The target is a hemoglobin from Bacteroidota, a member of the largely helical globin family. The site on it consists of a short loop and the helix surfaces around it, and the binder is an antibody Fv with a heavy and a light chain.

Target sequence: MTIQEINIVKRTWKLLRDVDPQLLGDVFYRRLFLTYPSVRPMFREPMTTQYHKFVDMLSLIVSRIDRPEEVMSEIAQLAQRHERYGVKPEHYPVVGETLLWTLEQGLGNQWNNDVKQAWEACYQTLVQAMLEKA

Starting design: VH: QVQLVQSGAEVKKPGSSVKVSCKASGGSFRHNGIHWVRQAPGQGLEWMGGIYPIFNHTYYNQRFKGRVTITADESTSTAYMELSSLRSEDTAVYYCARGEKRGDYYIGLGYWGQGTLVTVSS VL: DIVMTQTPLSLSVTPGQPASISCRSSQSLLLSNGNNFLHWYLQKPGQSPQLLIYFASKRYSGVPDRFSGSGSGTDFTLKISRVEAEDVGVYYCMQSLQKPNTFGQGTKLEIK

The two are predicted to dock like this:
Amino acid sequence: MTIQEINIVKRTWKLLRDVDPQLLGDVFYRRLFLTYPSVRPMFREPMTTQYHKFVDMLSLIVSRIDRPEEVMSEIAQLAQRHERYGVKPEHYPVVGETLLWTLEQGLGNQWNNDVKQAWEACYQTLVQAMLEKA
Amino acid sequence: QVQLVQSGAEVKKPGSSVKVSCKASGGSFRHNGIHWVRQAPGQGLEWMGGIYPIFNHTYYNQRFKGRVTITADESTSTAYMELSSLRSEDTAVYYCARGEKRGDYYIGLGYWGQGTLVTVSS
Amino acid sequence: DIVMTQTPLSLSVTPGQPASISCRSSQSLLLSNGNNFLHWYLQKPGQSPQLLIYFASKRYSGVPDRFSGSGSGTDFTLKISRVEAEDVGVYYCMQSLQKPNTFGQGTKLEIK
């Protein structure tokens, strides 16, 4: 990721992190299950636990995106957990699409092509790291 | 300096509806949830639902079986709770409340309105 | 729904003596970030509820240090080290981990 993309991701995440983590998670997962109902059985924990895990993971990734070596162990642990839960490479584009949709809704008029491209790059960096550790 | 001011007391007949307003001042209306909590005479607190204006996203306690409608108007920083098909059991004080944030987390309902008494009698 | 159970439902205390109120949830309120999404409120007679303790153990702004919260997971306790006349009212625990948010039944504290 470029320095510009890193700054965009960090700045726009600050605009959204003021909301309740349960809200962000619920908006994301309601969209995911509406659009891709086949993934719902993979989520065995109570959904409220998933909402907070989702927000905590994003916050960690965004906070250290300029120093990716500091989060490589956390990324590896995440990838191993997803393999144990049966997450496959075809699920990552679905999650990415839903994430970008959620960010667009929350950012409103702050959403533009530069913001979209920065978050796409951020997500692809995460996915490549997770697939490499699998 | 967050303040929540509710509409005045109401007396209603069974089968009618009531709409209570909650005007918020201070802080960001768009980014914070407004919750509704009621208290029947001599009883405990009951969470009814809430709205987050940023996504126009609502939550409802299913105990009310779709009788509750919660809305928000960002231009006036006002949330509304409408309860339909009123029964005598709906006689209660209705509070609006807003979450407070410390760091990245909401710490519960830190700000409360003064309450609105709704009396349902024939 | 997460059921919140308070004990006792009523408590009569001599001024200056300690008081303890228990709250139990039907499922864990502890999240992976280390926070328990359990809060305590006081409703004084004729007033709106007010936040006392958040995240099980943290005192809200302006709350005297005689109030303390403890516990984790499913079992939580509110303690008042020395009860004063101004502490009269009804105490509620509330969970904010899931929707619907839920309150305990309340514990009425009175002065002997």
């Amino acid at each position: 990721m470029t320095i510009q993309e890193i700054n965009i991701v960090k700045r726009t995440w600050k605009l959204l992190r003021d909301v309740d983590p349960q809200l962000l998670g619920d908006v994301f997962y309601r969209r995911l299950f509406l659009t891709y109902p086949s993934v719902r059985p993979m989520f065995r924990e109570p959904m409220t636990t998933q909402y907070h895990k989702f927000v905590d993971m994003l916050s960690l990734i965004v906070s250290r995106i300029d120093r990716p070596e500091e989060v490589m162990s956390e990324i590896a642990q995440l990838a191993q957990r997803h393999e144990r839960y049966g997450v496959k490479p075809e699920h990552y584009p679905v999650v990415g699409e839903t994430l970008l949709w959620t960010l667009e809704q929350g950012l409103g008029n702050q959403w533009n092509n530069d913001v979209k491209q920065a978050w796409e790059a951020c997500y692809q960096t995460l996915v490549q790291a997770m697939l490499e550790k699998a | 300096q967050v303040q929540l001011v509710q509409s005045g007391a109401e007396v209603k007949k069974p089968g009618s509806s009531v709409k209570v307003s909650c005007k918020a001042s201070g802080g960001s209306f768009r980014h914070n949830g407004i919750h509704w909590v009621r208290q029947a005479p001599g009883q405990g607190l009951e969470w009814m639902g809430g709205i987050y204006p940023i996504f126009n996203h609502t939550y409802y306690n299913q105990r009310f079986k779709g009788r509750v409608t919660i809305t928000a108007d960002e231009s006036t920083s006002t949330a509304y709770m409408e309860l339909s098909s009123l029964r005598s059991e709906d006689t209660a004080v209705y509070y609006c409340a807003r979450g407070e944030k410390r760091g990245d987390y909401y710490i519960g309902l830190g700000y409360w309105g003064q309450g609105t008494l709704v009396t349902v009698s024939s | 729904d997460i059921v919140m159970t308070q004990t006792p439902l009523s408590l009569s205390v001599t001024p200056g003596q300690p008081a303890s109120i228990s709250c139990r949830s039907s499922q864990s309120l502890l999240l992976s970030n280390g926070n328990n999404f359990l809060h305590w409120y006081l409703q004084k007679p004729g007033q709106s509820p007010q936040l006392l303790i958040y995240f099980a153990s943290k005192r809200y702004s302006g709350v005297p240090d005689r109030f303390s919260g403890s516990g984790s997971g499913t079992d939580f306790t509110l303690k008042i080290s020395r009860v004063e006349a101004e502490d009269v009212g009804v105490y509620y625990c509330m969970q904010s981990l899931q929707k619907p948010n839920t309150f305990g039944q309340g514990t009425k504290l009175e002065i002997k």

Numbering is sequential along each chain. Binder residues are always marked heavy or light, and all others belong to the target. Every structure and binding outcome here is a computational estimate, and none has been measured. Each design is made from the current lead, which at first is the starting design.

The first design changes heavy histidine 57 to valine, heavy tyrosine 59 to aspartate, heavy lysine 101 to arginine and light asparagine 33 to aspartate. Heavy His57 and heavy Tyr59 hydrogen-bond to Asp26, heavy Lys101 forms a salt bridge with Asp18, and light Asn33 has no lasting contact. Is this variant predicted to be a stronger binder or a weaker one?

Result: A far weaker one, with no reliable placement on the target. Removing both partners of Asp26 and putting a negative charge beside it is a plausible cause, though no substitution is tested alone.

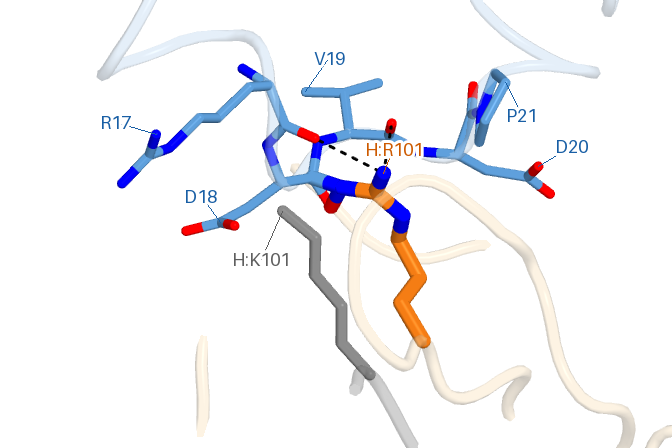
Heavy lysine 101 to arginine near Arg17, Asp18 and Asp20, with the old side chain gray, the new one orange and target residues blue. Here and below, any dashes link polar atoms that lie close in one sampled model; the text goes by what most predictions agree on, which may be fewer bonds.

The next design changes heavy phenylalanine 55 to threonine, heavy histidine 57 to tyrosine, heavy aspartate 104 to alanine and light leucine 97 to serine. Heavy Phe55 and heavy His57 lie against Leu23 and Val27, heavy Asp104 grazes Pro21, and the backbone of light Leu97 hydrogen-bonds to Gln22. Does this favour or disfavour binding?

Result: It strongly disfavours predicted binding, and the modelled complex is uncertain. Threonine is probably too small and polar to cover the hydrophobic patch, although the other substitutions may contribute.

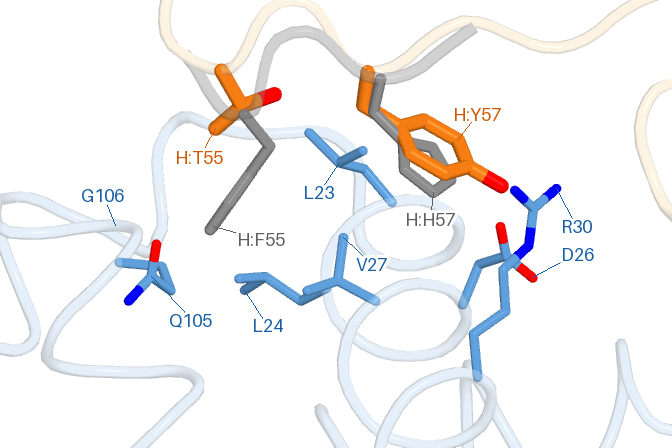
Heavy phenylalanine 55 to threonine and heavy histidine 57 to tyrosine, overlaid on the earlier pose beside Leu23, Asp26 and Val27.

Suppose the substitutions are heavy glycine 99 to lysine and light leucine 97 to tryptophan. The glycine makes no consistent contact, and the leucine reaches Gln22 through its backbone. Would they be expected to raise or lower binding?

Result: Raise it greatly, most likely, and this becomes the current lead. Heavy Lys99 forms a salt bridge with Asp20, while light Trp97 rests on Thr48 and hydrogen-bonds to it through its own backbone. The charge pairing, the broad aromatic surface or both may explain the gain.

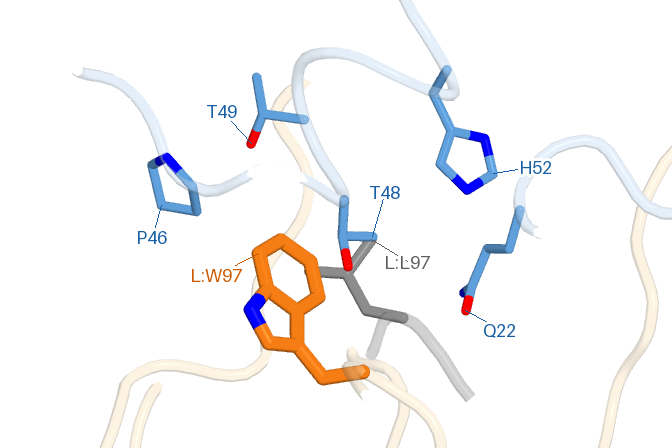
Light leucine 97 to tryptophan near Gln22, Pro46 and Thr48.

Heavy Ile54 sits against Gly106, and light Leu31 against His52. Could changing heavy isoleucine 54 to leucine and light leucine 31 to tyrosine strengthen binding?

Result: No, predicted binding falls sharply, and no dependable pose emerges. Different branching or a bulkier ring may fit poorly at these contacts, but the two effects cannot be separated.

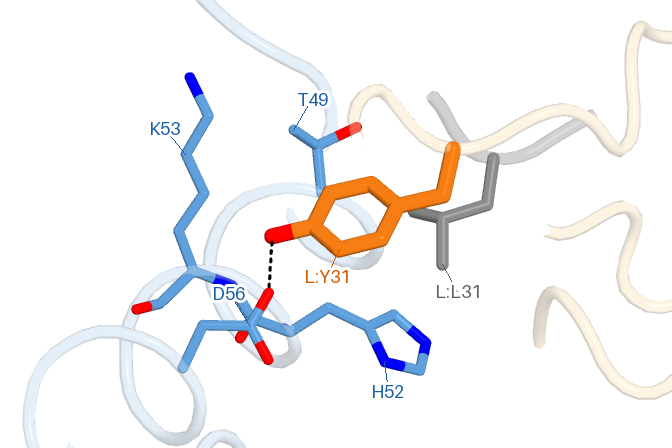
Light leucine 31 to tyrosine near Thr49, His52 and Asp56.

Heavy His57 touches Leu23, Val27 and Arg30 and hydrogen-bonds to Asp26, while heavy Lys101 engages both the backbone and the charge of Asp18. Is a design changing heavy histidine 57 to isoleucine and heavy lysine 101 to isoleucine worth pursuing?

Result: No, it is predicted to bind far worse, and its placement is unclear. Isoleucine side chains offer neither hydrogen bonds nor charge, which probably suits these two aspartates badly.

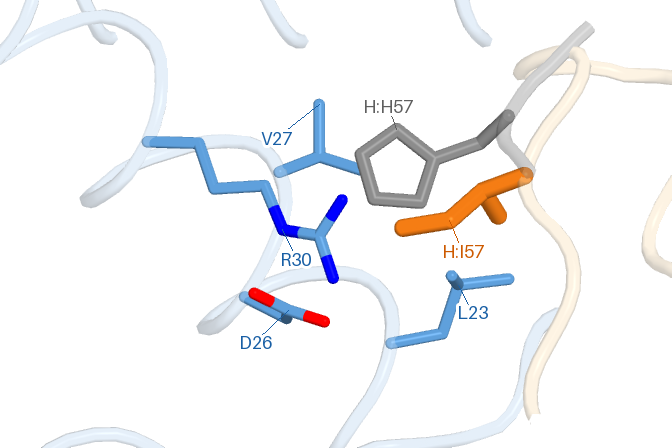
Heavy histidine 57 to isoleucine beside Leu23, Asp26, Val27 and Arg30.

Another design changes heavy phenylalanine 55 to leucine and heavy histidine 57 to glutamine. The phenylalanine spans two helices, touching Leu23, Leu24 and Val27 on one and Thr102, Gln105 and Gly106 on the other, while the histidine holds Asp26. Which better describes the modelled variant, stronger or weaker?

Result: Much weaker, with no trustworthy pose. Leucine stays hydrophobic and glutamine can still hydrogen-bond, which suggests that ring shape matters at one or both positions.

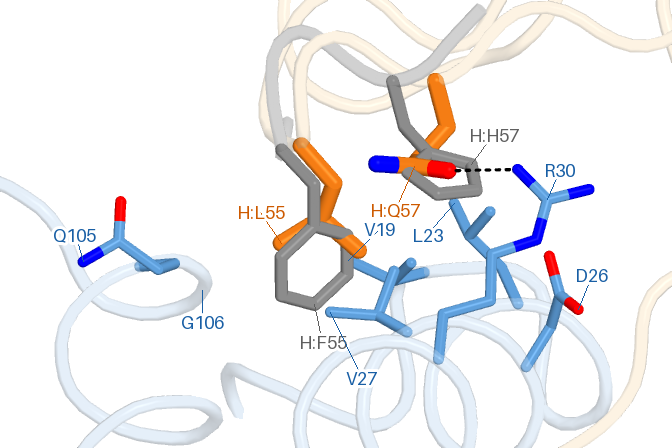
Heavy phenylalanine 55 to leucine and heavy histidine 57 to glutamine near Leu23, Asp26, Val27 and Gly106.

Consider heavy phenylalanine 55 to glutamate with light tryptophan 97 to leucine. The old rings cover the patch around Leu23 and the surface of Thr48, respectively. Is binding favoured or disfavoured?

Result: It is heavily disfavoured in the prediction, which settles on no clear complex. Burying a charge among hydrophobic residues is likely costly, and the leucine also reverses part of an earlier favourable pair.

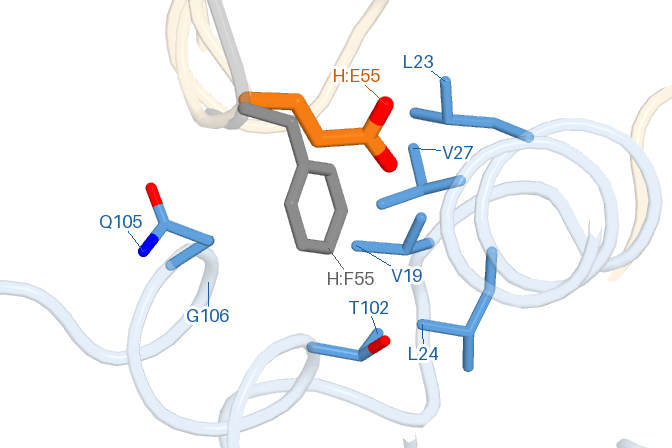
Heavy phenylalanine 55 to glutamate, overlaid on the earlier pose among Leu23, Leu24, Val27 and Gly106.

A further design changes heavy arginine 30 to leucine, heavy lysine 101 to asparagine, light serine 96 to glutamine and light tryptophan 97 to glutamine. In that order, the old residues contact the Gly106 backbone, Asp18, Gln22 and Thr48. Should binding be expected to rise or fall?

Result: Fall steeply, most likely. The binder cannot be placed with confidence, perhaps because several separate attachment points are disturbed at once.

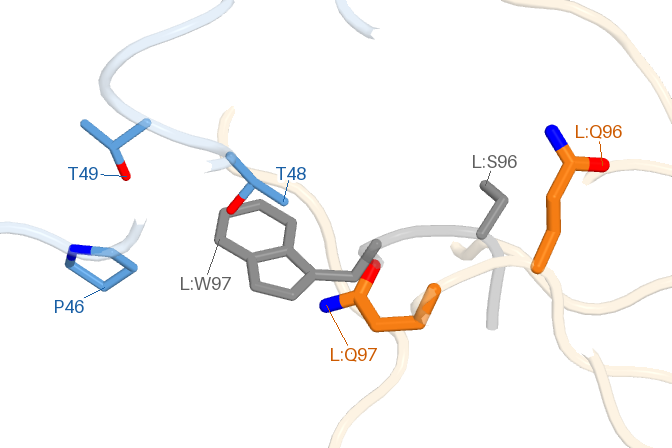
Light tryptophan 97 to glutamine and light serine 96 to glutamine near Pro46, Thr48 and Thr49.

Now take heavy histidine 31 to lysine, heavy tyrosine 59 to arginine, heavy aspartate 104 to arginine and heavy tyrosine 105 to phenylalanine. Heavy His31 hydrogen-bonds to the Leu15 backbone, heavy Tyr59 contacts Asp26 and Arg30, and the other two have no stable contact. Could this boost binding?

Result: Yes, predicted binding improves, and all four substitutions enter the current lead. Heavy Lys31 keeps the Leu15 bond, gains a salt bridge with Asp18 and touches Val19, while heavy Lys101 loses its own bridge to Asp18. Heavy Arg59 pairs with Asp26 but lies near the like charge of target Arg30, which heavy His57 stops touching. Light Phe37 now meets Gln22, and heavy Arg104 and heavy Phe105 make no firm contact. Added positive charge facing an acidic site may be what helps.

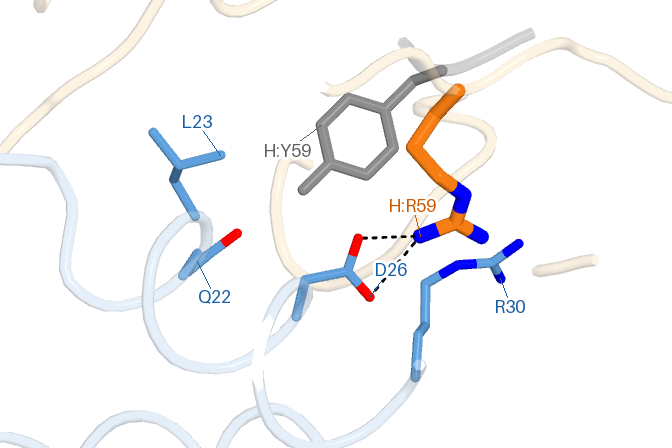
Heavy tyrosine 59 to arginine beside Leu23, Asp26 and Arg30.

Heavy Ile54 touches Gly106, next to the patch covered by heavy Phe55. Is it worth pursuing heavy isoleucine 54 to phenylalanine together with heavy phenylalanine 55 to threonine?

Result: No, computed binding is far worse and the pose is unresolved. A ring placed one position earlier apparently cannot stand in for heavy Phe55.

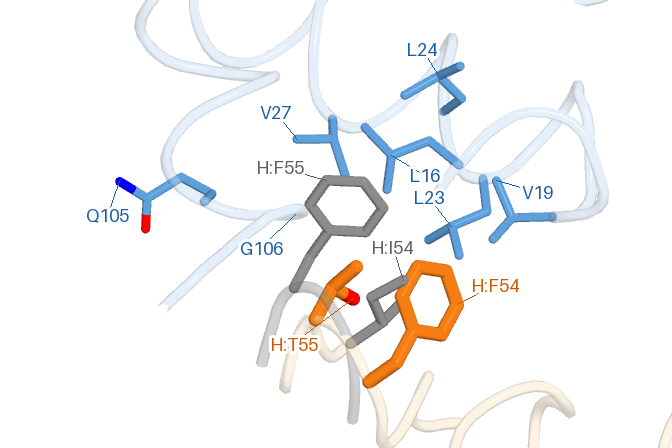
Heavy isoleucine 54 to phenylalanine and heavy phenylalanine 55 to threonine, overlaid on the earlier pose near Leu23, Val27 and Gly106.

The next substitutions are heavy lysine 31 to tyrosine and heavy glycine 33 to alanine. The lysine engages Leu15, Asp18 and Val19, whereas the glycine has no regular partner on the target. Is the variant predicted to be stronger or weaker than the current lead?

Result: Far weaker. Heavy Tyr31 only brushes Leu15 and Val19, and heavy Ala33 adds no lasting contact. The lost salt bridge and hydrogen bond are the likely cause, although alanine could also disturb the loop.

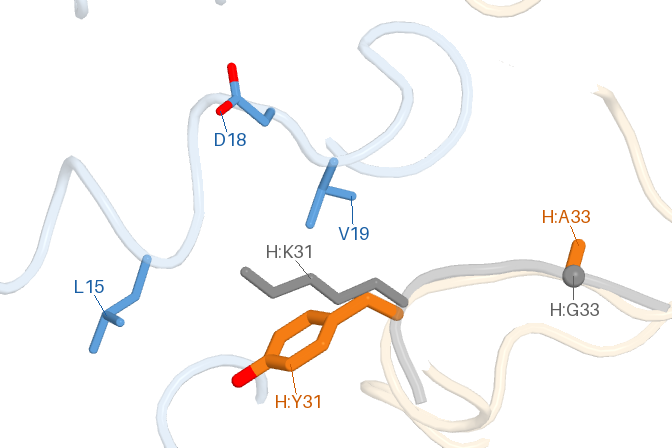
Heavy lysine 31 to tyrosine and heavy glycine 33 to alanine with Leu15, Asp18 and Val19.

Heavy Arg59 pairs with Asp26 close to target Arg30, and heavy Tyr106 hydrogen-bonds to the Asp18 backbone while touching Val19 and Asp20. Does changing heavy arginine 59 to tyrosine and heavy tyrosine 106 to asparagine favour or disfavour binding?

Result: It favours predicted binding, and the design becomes the current lead. Heavy Tyr59 hydrogen-bonds to Asp26 again, and heavy Asn106 lies against Asp20, bonding to it through its own backbone. Target Arg30 gains hydrogen bonds with heavy His57 and the backbone of heavy Thr58. Relief of repulsion there may help outweigh the losses: the heavy Lys99 salt bridge, and the contacts of light Phe37 with Gln22 and light Trp97 with Pro46.

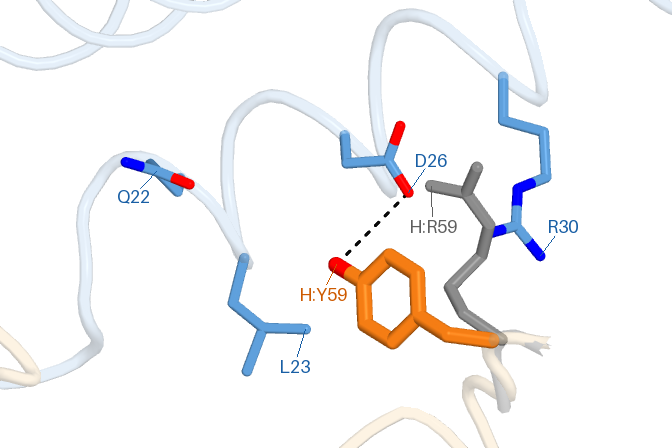
Heavy arginine 59 to tyrosine beside Leu23, Asp26 and Arg30.

In this lead, heavy Arg104 touches Asp18 and Pro21, shares a backbone hydrogen bond with Asp20 and forms a salt bridge with Asp56. Light Trp97 still rests on Thr48. Would heavy arginine 104 to aspartate with light tryptophan 97 to phenylalanine be expected to raise or lower binding?

Result: Lower it greatly, most likely. Light Phe97 keeps the Thr48 contacts, but heavy Asp104 merely skims Pro21, and heavy Asn106 loses its bond to Asp20. This points to the charge reversal amid target aspartates, without clearing the smaller ring.

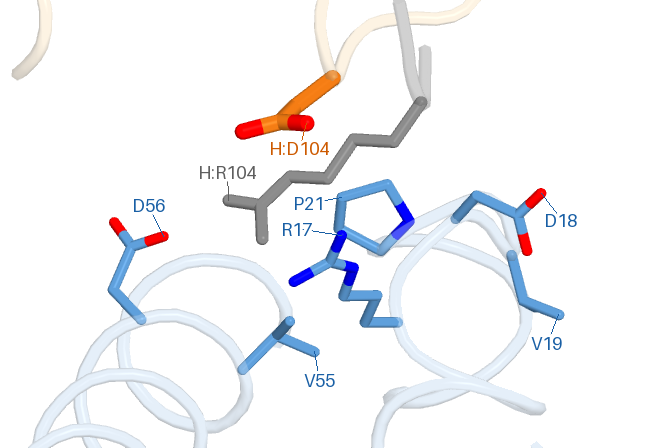
Heavy arginine 104 to aspartate near Asp18, Pro21 and Asp56.

Heavy Tyr59 hydrogen-bonds to Asp26, and heavy Arg104 links the Asp18 loop to Asp56. Could heavy tyrosine 59 to phenylalanine with heavy arginine 104 to tyrosine strengthen binding?

Result: No, predicted binding drops a long way, leaving no convincing pose. The design removes a hydroxyl and a positive charge that each face an aspartate, and either loss could be responsible.

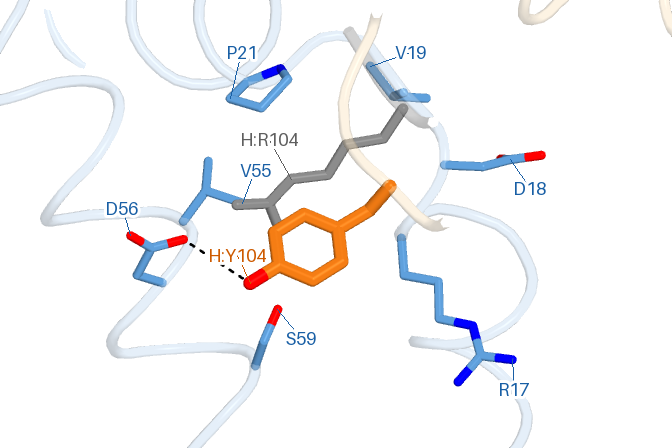
Heavy arginine 104 to tyrosine near Asp18, Pro21, Val55 and Asp56.

The best design overall is the one that restores heavy Tyr59 and introduces heavy Asn106. It also carries heavy Lys31, heavy Lys99, heavy Arg104, heavy Phe105 and light Trp97. It is predicted to bind far better than the start, with a confidently modelled interface.

Final design: VH: QVQLVQSGAEVKKPGSSVKVSCKASGGSFRKNGIHWVRQAPGQGLEWMGGIYPIFNHTYYNQRFKGRVTITADESTSTAYMELSSLRSEDTAVYYCARKEKRGRFNIGLGYWGQGTLVTVSS VL: DIVMTQTPLSLSVTPGQPASISCRSSQSLLLSNGNNFLHWYLQKPGQSPQLLIYFASKRYSGVPDRFSGSGSGTDFTLKISRVEAEDVGVYYCMQSWQKPNTFGQGTKLEIK

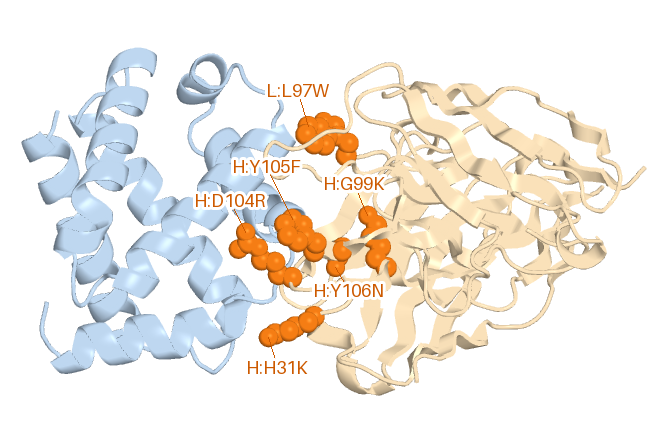
The whole final complex, with the target pale blue, the binder pale orange and side chains that differ from the start as orange spheres.

What does this target want from a binder? The predictions favour an aromatic ring at heavy 55, covering Leu23, Leu24 and Val27 and reaching Gly106 alongside heavy Ile54. Next to it they favour rings that can hydrogen-bond, with heavy His57 and heavy Tyr59 holding Asp26 while accommodating target Arg30. Around the acidic loop they favour positive and polar residues: heavy Lys31 and heavy Lys101 at Asp18, heavy Asn106 at Asp20, and heavy Arg104 reaching across to Asp56. Nonpolar surfaces complete the interface, with light Trp97 on Thr48 and both light Leu31 and heavy Phe105 on His52.

The predictions argue against losing the ring at heavy 55, removing the partners of Asp26, placing acidic residues near target aspartates, and giving up the positive side chains at heavy 31, 101 and 104. Because every design changes several residues together, each of these preferences remains an inference.